Shaping a minibinder for a bacterial DUF4062 protein

A phenylalanine, flat and oily, sits in a strand of today's target, with helices close by. The target is a bacterial DUF4062 domain-containing protein, and our starting point is a 63-residue minibinder.

Here is the target: MASLRVFVSSTCYDLSIIRSQIRSFIFSMGYEPIMSDYNDILYDPRIHTHTSCIEEVNTCDLIILVVGSRFGGKAIPEAISKIDFENISEKSKNIESLKKKENISVTQLEILKAVEIDIPIFTFIDNRLYNDHELYEKNKGKLLKIGKKEEIQDLINLIDFPSIDKPETAKFIFEFINFFKTSN

And here is the starting binder: MSSRTYRYLGDGPFFKVPYSSSDSSSPPSDDERRRRRRALRLGLRLFLYLNSEEFLDDLRRRR

Predicted structure:
């Protein structure tokens, strides 16, 4: 029968070495890696490349996500329209944190598509980013306890997170990680 | 040498058995069960590889 098709998604361009090694590992298992930077995706010239990437997830049996120091490319409205958010809300209680976001990355849409079609998602996070996420949550929790809810973002933006390339994206990256940690 | 460059968050909120039946509903087909099992095995093996000395050695060679 057909081999597994494995979509590989990552949030950072400087992960090229690890992406190459993941690709080789999938080949060594006898399966098909599907990665946008290796010409694995059949692009339809009549639609945006973001939309082609989202549609390709429909053909995959699982998705591998590697979360790095960057938020990723901002998704265009056409690609966002390909996601059935109501269907996803019925399947996952954790989706509310991503719903109605003005800044949704293509990587986030790839994950949301995987939720929609109900395929396994395996998420790998850089150790430094994992540690900085714990710091983010600790400080967010402290600010909530002292009633500084409306100041949280401004105050957290003062924290230097060494694992994050652009400080203004830290919130979006860490809340994306929260999406996975609250799966109880 | 530390072997921990990445962490596997386990299944996260979106890792699901494709056709889970909790009450008398139809079970998944044998093909679906087989594909799910292979997908889970791949995920676990990738986790072990990314935390292995083999992976760390490969990263060092590309420096």
């Amino acid at each position: 029968m057909a081999s597994l098709r494995v979509f590989v998604s990552s949030t950072c361009y400087d992960l090229s070495i690890i992406r190459s090694q993941i690709r080789s590992f999938i080949f060594s298992m006898g399966y098909e890696p599907i990665m946008s930077d290796y010409n694995d995706i059949l692009y339809d010239p009549r639609i945006h490349t973001h939309t082609s990437c989202i549609e390709e997830v429909n053909t995959c049996d699982l998705i591998i996500l590697v979360v790095g120091s960057r938020f990723g490319g901002k998704a265009i409205p056409e690609a966002i329209s390909k996601i059935d958010f109501e269907n996803i809300s019925e399947k996952s209680k954790n989706i509310e944190s991503l719903k109605k976001k003005e800044n949704i990355s293509v990587t986030q849409l790839e994950i949301l598509k995987a939720v929609e079609i109900d395929i396994p998602i395996f998420t790998f996070i850089d150790n430094r980013l994992y540690n900085d996420h714990e710091l983010y949550e600790k400080n967010k929790g402290k600010l909530l306890k002292i009633g500084k809810k409306e100041e949280i973002q401004d105050l957290i933006n003062l924290i230097d997170f060494p694992s994050i390339d652009k400080p203004e994206t830290a919130k979006f990256i860490f809340e994306f990680i929260n999406f996975f940690k609250t799966s109880n | 040498m530390s072997s921990r460059t990445y962490r596997y968050l386990g299944d996260g909120p979106f890792f699901k058995v494709p056709y889970s039946s909790s009450d008398s509903s139809s079970p998944p087909s044998d093909d679906e069960r087989r594909r799910r099992r292979r997908a889970l095995r791949l995920g676990l093996r990738l986790f072990l590889y990314l935390n292995s000395e083999e992976f760390l050695d490969d990263l060092r060679r590309r420096r």

Every structure and binding outcome we discuss is a computer prediction, and none is a measurement. Swaps are always in the binder, and the residues they touch belong to the target. We compare each variant with the working design, the best so far. At the outset that is the starting binder, which has no reliable placement on the target, so its residues have no contacts we can trust.

1. We begin with asparagine in place of Pro13 and tyrosine in place of Phe15, both in a loop, and valine in place of Leu44 in the first helix. Under these swaps, predicted affinity hardly moves. Tyr15 only grazes the target's Ser92, Val115 and Ile121, and the other two find no lasting partner. We keep the starting binder.

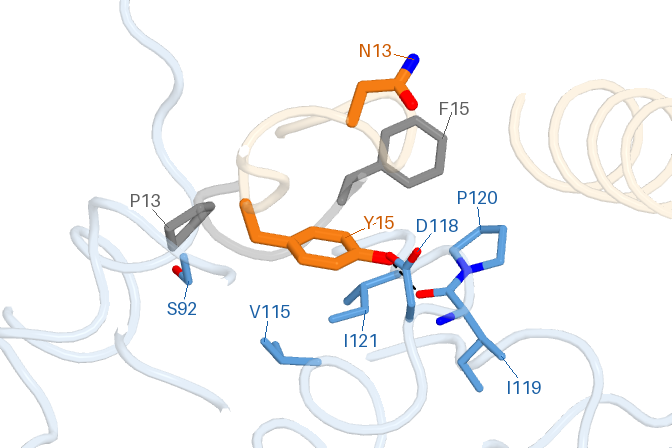
Tyr15 and Asn13 near target Ser92, Val115 and Ile121, with old side chains gray (overlaid on the new pose), new ones orange and target residues blue. Here and below, any dashes link polar atoms that lie close in one sampled model; the text counts only contacts that most of the models share.

2. Next come phenylalanine in place of loop residue Val17 and, in the first helix, glutamine in place of Tyr49 and threonine in place of Leu50. Once these are adopted, the binder is predicted to hold more loosely. Its placement stays uncertain, though losing two large, oily helix side chains may contribute.

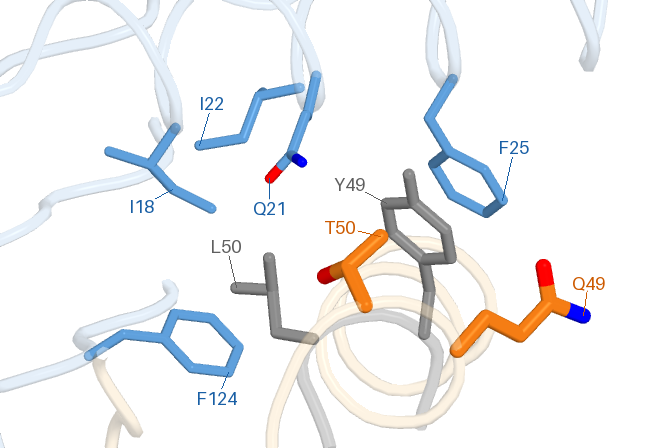
Thr50 and Gln49 with target Gln21, Ile22, Phe25 and Phe124.

3. Now take phenylalanine in place of both strand residue Tyr6 and helix residue Leu50, asparagine in place of loop residue Gly12, and serine in place of helix residue Leu42. With these, the modelled complex seems more loosely bound. There are no dependable contacts to tell us why.

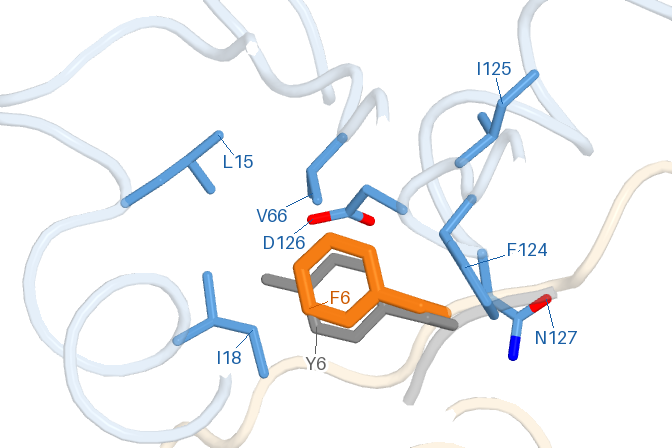
Phe6 with target Ile18, Val66 and Phe124.

4. We try isoleucine in place of Leu9 on the strand, with glutamate in place of Arg35 and phenylalanine in place of Tyr49 on the first helix. The predicted interaction loses strength against the working design. The binder remains unsettled, and we cannot separate the charge reversal from the two subtler swaps.

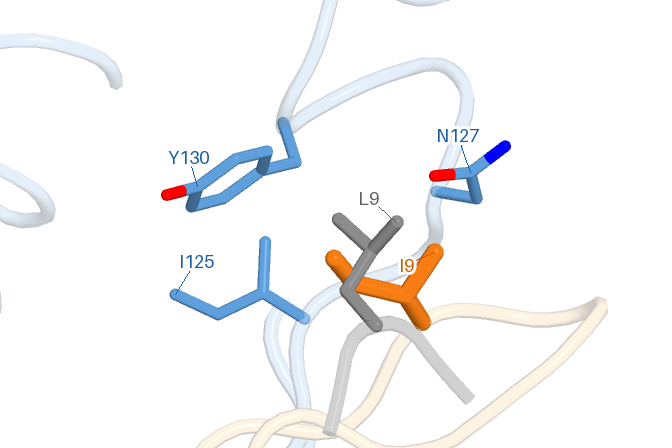
Ile9 and the overlaid old leucine, with target Ile125, Asn127 and Tyr130.

5. Tyrosine in place of Phe55 adds a hydroxyl to a ring on the second helix. Under this swap, computed affinity stays about level. The binder still has no clear seat, so we learn little about this position.

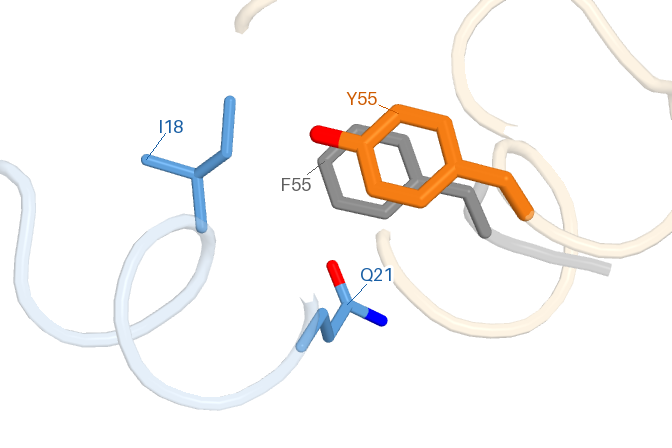
Tyr55 with target Ile18 and Gln21.

6. We return to tyrosine in place of Phe15, now with lysine in place of Arg35 and glutamate in place of Leu46 on the first helix. The binder is expected to hold the target more loosely. Charging an oily position is a plausible cause, but no trustworthy structure supports that guess.

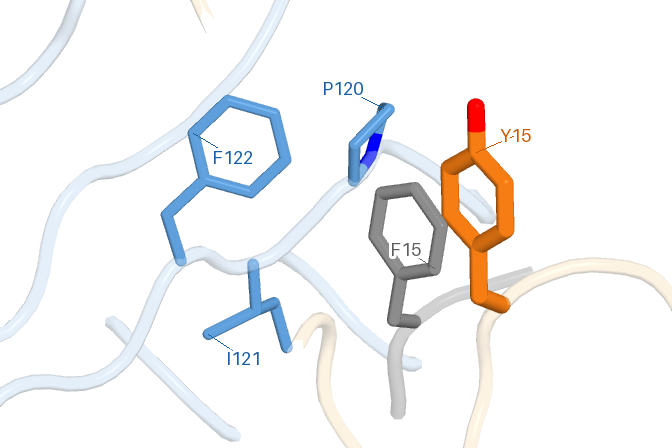
Tyr15 with target Pro120, Ile121 and Phe122.

7. Glutamine in place of Asp58 removes a negative charge from the second helix. With it, the modelled complex seems about as tightly bound as before, and its arrangement is just as uncertain. The starting binder remains our working design.

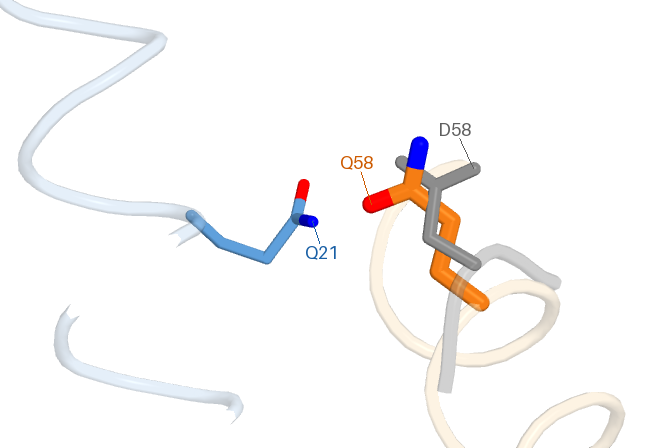
Gln58 with target Gln21.

8. Consider proline in place of Asp11, in the loop after the strand, with glutamate in place of Asp58 and tyrosine in place of Leu59. The predicted interaction gains a great deal of strength, and this becomes the working design. The binder now settles: Pro11 rests against the target's Phe122 and makes a backbone hydrogen bond with Ile121, while Glu58 meets Gln21 and Tyr59 meets Ile17. Proline may stiffen the loop and suit this oily spot better than aspartate, but the three swaps share the credit.

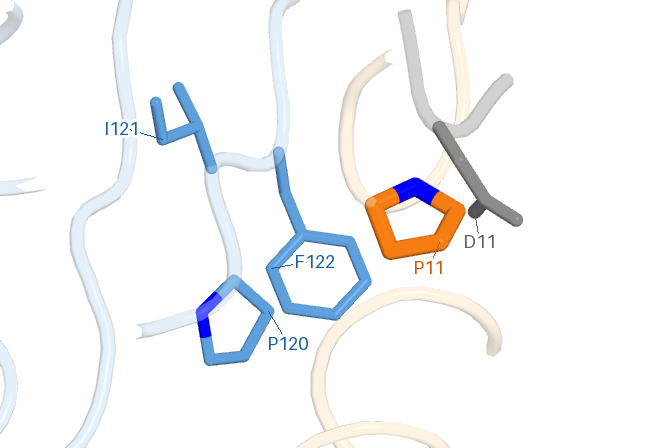
Pro11 with target Pro120, Ile121 and Phe122.

9. We put methionine in place of Ala39, a first-helix residue touching the target's Leu62. Under this swap, predicted affinity moves upward, and we carry it forward. Met39 reaches Leu4, Asp61, Pro120 and Phe122, so its long, flexible side chain probably fills space that alanine leaves empty. The binder's Gly10 also gains a backbone hydrogen bond with target Thr123, although its Tyr6 and Pro13 give up some contacts.

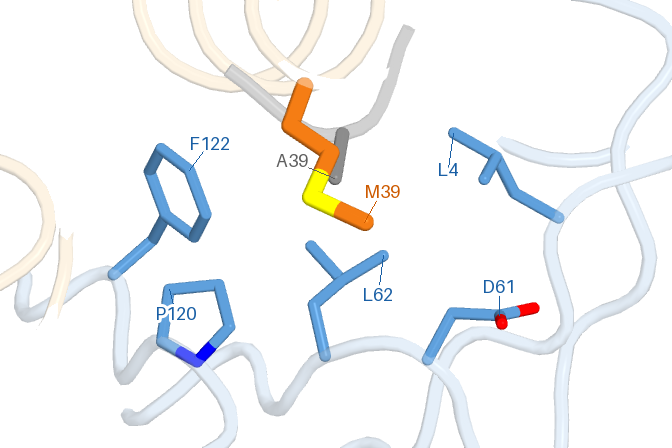
Met39 with target Leu4, Asp61, Leu62, Pro120 and Phe122.

10. Next is tryptophan in place of Tyr6, which touches the target's Asp126. With it come aspartate in place of Glu58, which touches Gln21, and leucine in place of Tyr59, which lies against Ile17 and Ile18. Once these are adopted, predicted binding is looser. Trp6 spreads across Ile18, Val66, Phe124, Ile125 and Asp126, but Leu59 lets go of Ile18, and the binder's Phe55 loses its hydrogen bond to Gln21. Losses along the second helix may outweigh the larger ring. We keep variant 9.

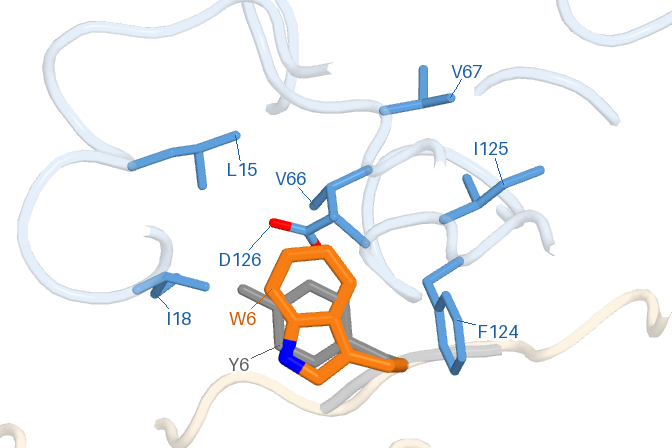
Trp6 with target Ile18, Val66, Phe124, Ile125 and Asp126.

11. We put glutamate in place of Tyr8, whose ring lies against the target's Phe122 and Phe124. With this swap, the modelled complex seems more loosely bound. Glu8 finds no stable partner, the binder shifts, and its Gly10 and Pro11 lose their backbone hydrogen bonds to the target's strand. The ring likely helps hold the two strands in register.

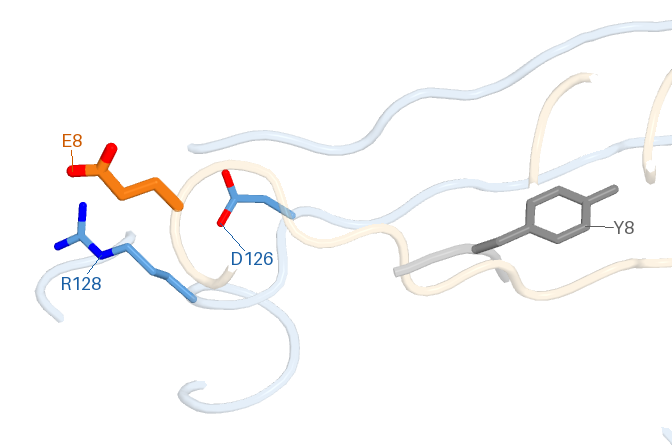
Glu8 and the overlaid old tyrosine, with target Asp126 and Arg128.

12. Here we have glutamine in place of Pro11, which contacts Ile121 and Phe122, and arginine in place of Met39, which sits among Leu4, Asp61, Pro120 and Phe122. We add glutamine in place of Phe47, which only skims Phe124. The predicted interaction loses much of its strength. Gln11 drops the bond to Ile121, Arg39 hydrogen-bonds to Asp61's backbone but leaves Phe122, and Gln47 meets Phe124. A new hydrogen bond apparently cannot pay for polar groups on this greasy surface.

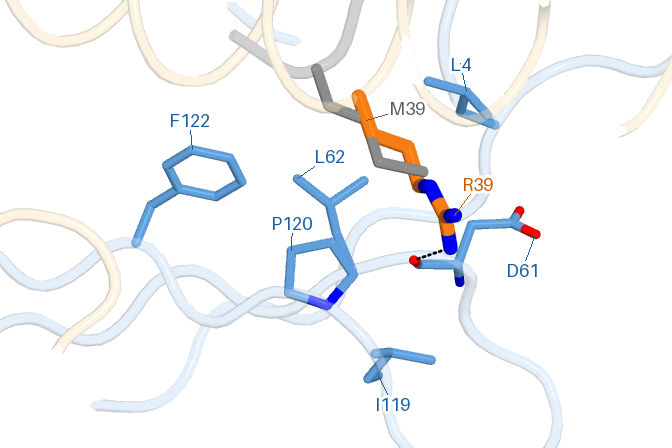
Arg39 with target Leu4, Asp61, Leu62 and Phe122.

13. Now comes lysine in place of Leu46, which nestles among the target's Phe25, Ile64 and Phe124. Under this swap, predicted affinity falls steeply, and the binder no longer has a reliable placement. Burying a charge among these side chains probably costs too much, which would also fit the glutamate in variant 6.

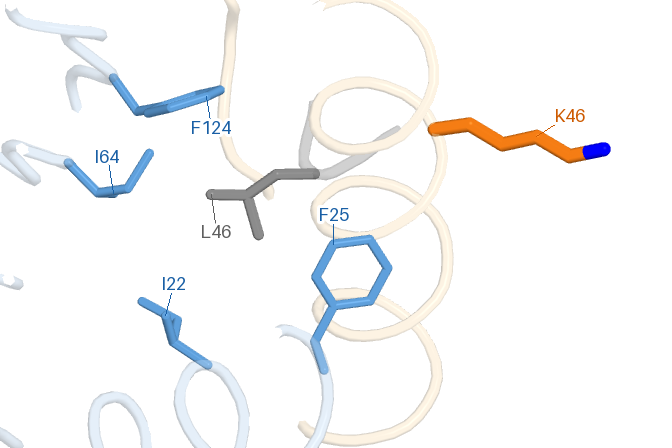
Lys46, overlaid on the earlier design's pose, with target Ile22, Phe25, Ile64 and Phe124.

14. We combine lysine in place of Arg4, tryptophan in place of Gly12, leucine in place of Phe15 and glutamate in place of Leu50. Arg4 has no regular partner, Gly12 brushes the target's Ile121, Phe15 touches Pro120, and Leu50 covers Ile22 and Phe124. The binder is predicted to hold far more loosely, and its position becomes uncertain. Charge against Phe124 is one suspect, and bulk in the glycine's loop is another.

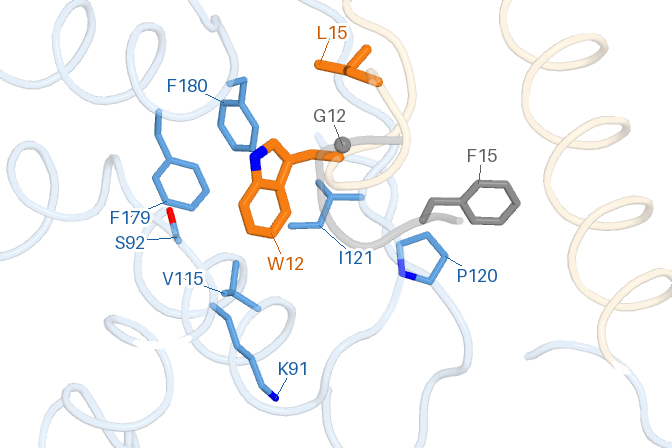
Trp12 and Leu15 with target Val115, Pro120, Ile121 and Phe180.

15. We try aspartate in place of both Pro11 and Glu58, and leucine in place of Tyr59. The outgoing residues contact the target's Ile121 and Phe122, Gln21, and Ile17 and Ile18, respectively. The modelled complex seems far more loosely bound. Asp11 has no lasting contact, Asp58 scarcely reaches Gln21, Leu59 keeps only Ile17, and the binder's Gly10 loses its bond to Thr123. This undoes variant 8, and Met39 does not compensate. The milder loss in variant 10 hints that Pro11 matters, though that variant also carries Trp6.

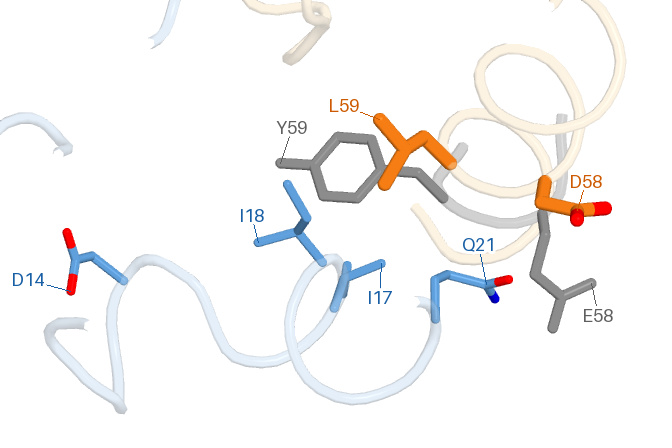
Leu59 and Asp58 with target Ile17, Ile18 and Gln21.

16. Take isoleucine in place of Arg4 and aspartate in place of Pro27, loop residues without steady partners. Add tryptophan in place of Tyr6, beside the target's Asp126, and lysine in place of Arg7, which hydrogen-bonds to Ile125 and Asn127 and touches Tyr130. The predicted interaction gains strength, and all four swaps enter the working design. Ile4 meets Asp126, Lys7 keeps Ile125 and Tyr130 but loses Asn127, and Asp27 stays free. Trp6 covers the same patch as in variant 10, now with Glu58 and Tyr59 intact. That broad packing is a likely contributor, though no variant tests it alone.

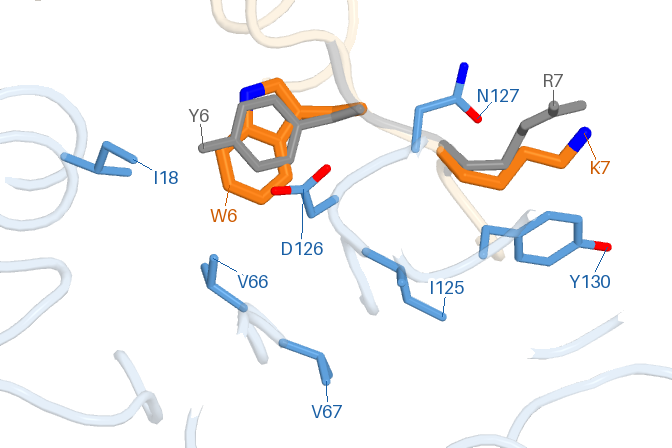
Trp6 and Lys7 with target Ile18, Val66, Ile125, Asp126 and Tyr130.

17. We put serine in place of Leu9, which lies against the target's Thr123, Ile125 and Phe180. Alongside go leucine in place of Phe55, which contacts Ile18 and Gln21, and aspartate in place of Glu58, also beside Gln21. Under these swaps, predicted affinity drops sharply. Ser9 keeps the backbone bond to Thr123 and hydrogen-bonds to Asn184, and Asp58 hydrogen-bonds to Gln21. But Leu9's packing is gone, and Leu55 loses Ile18 and the hydrogen bond to Gln21. The new polar links seem a poor trade for buried nonpolar surface.

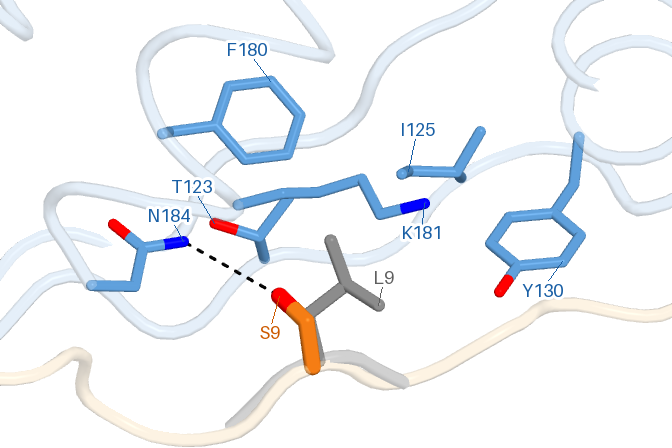
Ser9 with target Thr123, Ile125, Phe180 and Asn184.

18. Now take alanine in place of Leu42, which sits among the target's Val6, Phe25, Met29, Tyr31 and Leu62, and phenylalanine in place of Leu50, over Ile22 and Phe124. Add tyrosine in place of Phe55, against Ile18 and Gln21, and valine in place of Glu58, against Gln21. The binder is predicted to hold far more loosely. Phe50 and Val58 keep their partners, but Ala42 retains only Tyr31 and Tyr55 makes just glancing contact. The binder's Met39 also loses Leu4, Leu62 and Phe122. A cavity at position 42 is a plausible cause, though it is not isolated.

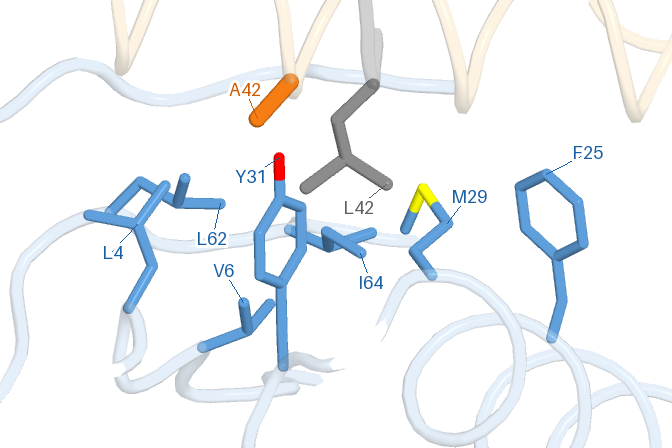
Ala42 with target Val6, Phe25, Met29, Tyr31 and Leu62.

The best design overall is variant 16, which combines its own swaps with those of variants 8 and 9. It has a confidently modelled interface and is predicted to bind far better than the start.

Here is its sequence: MSSITWKYLGPGPFFKVPYSSSDSSSDPSDDERRRRRRMLRLGLRLFLYLNSEEFLDEYRRRR

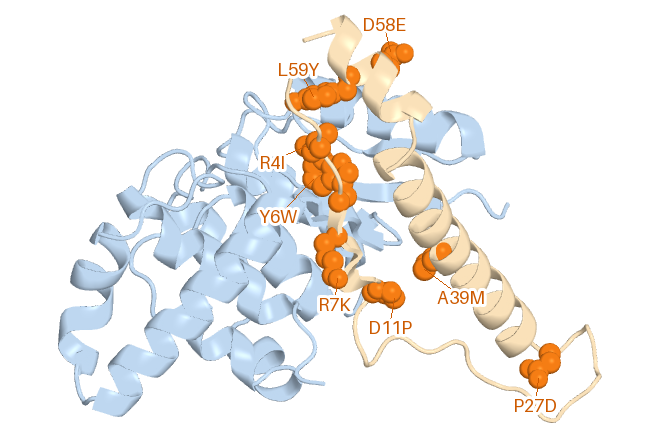
The final complex, with the target pale blue, the binder pale orange and side chains that differ from the start as orange spheres.

So what does this target want? The predictions favor a binder strand that pairs, backbone to backbone, with the target's Thr123 to Asn127, and nonpolar side chains gathered around the target's Phe122 and Phe124. On and beside the binder's strand, that means large rings at 6 and 8, leucine at 9 and proline at 11. On its first helix, they favor a long nonpolar residue at 39 and leucines at 42, 46 and 50, covering the target's Leu62, Phe25, Ile22 and Phe124. On its second helix, Phe55, Glu58 and Tyr59 cover the target's Ile17, Ile18 and Gln21. Polar links sit at the rim, such as the salt bridge from binder Arg35 to target Asp61.

Single swaps support positions 8, 39 and 46 most directly, while the rest depend on combined swaps and modelled contacts. The predictions argue against putting charge into the oily center, shrinking the side chains that fill it, or trading their packing for an extra hydrogen bond.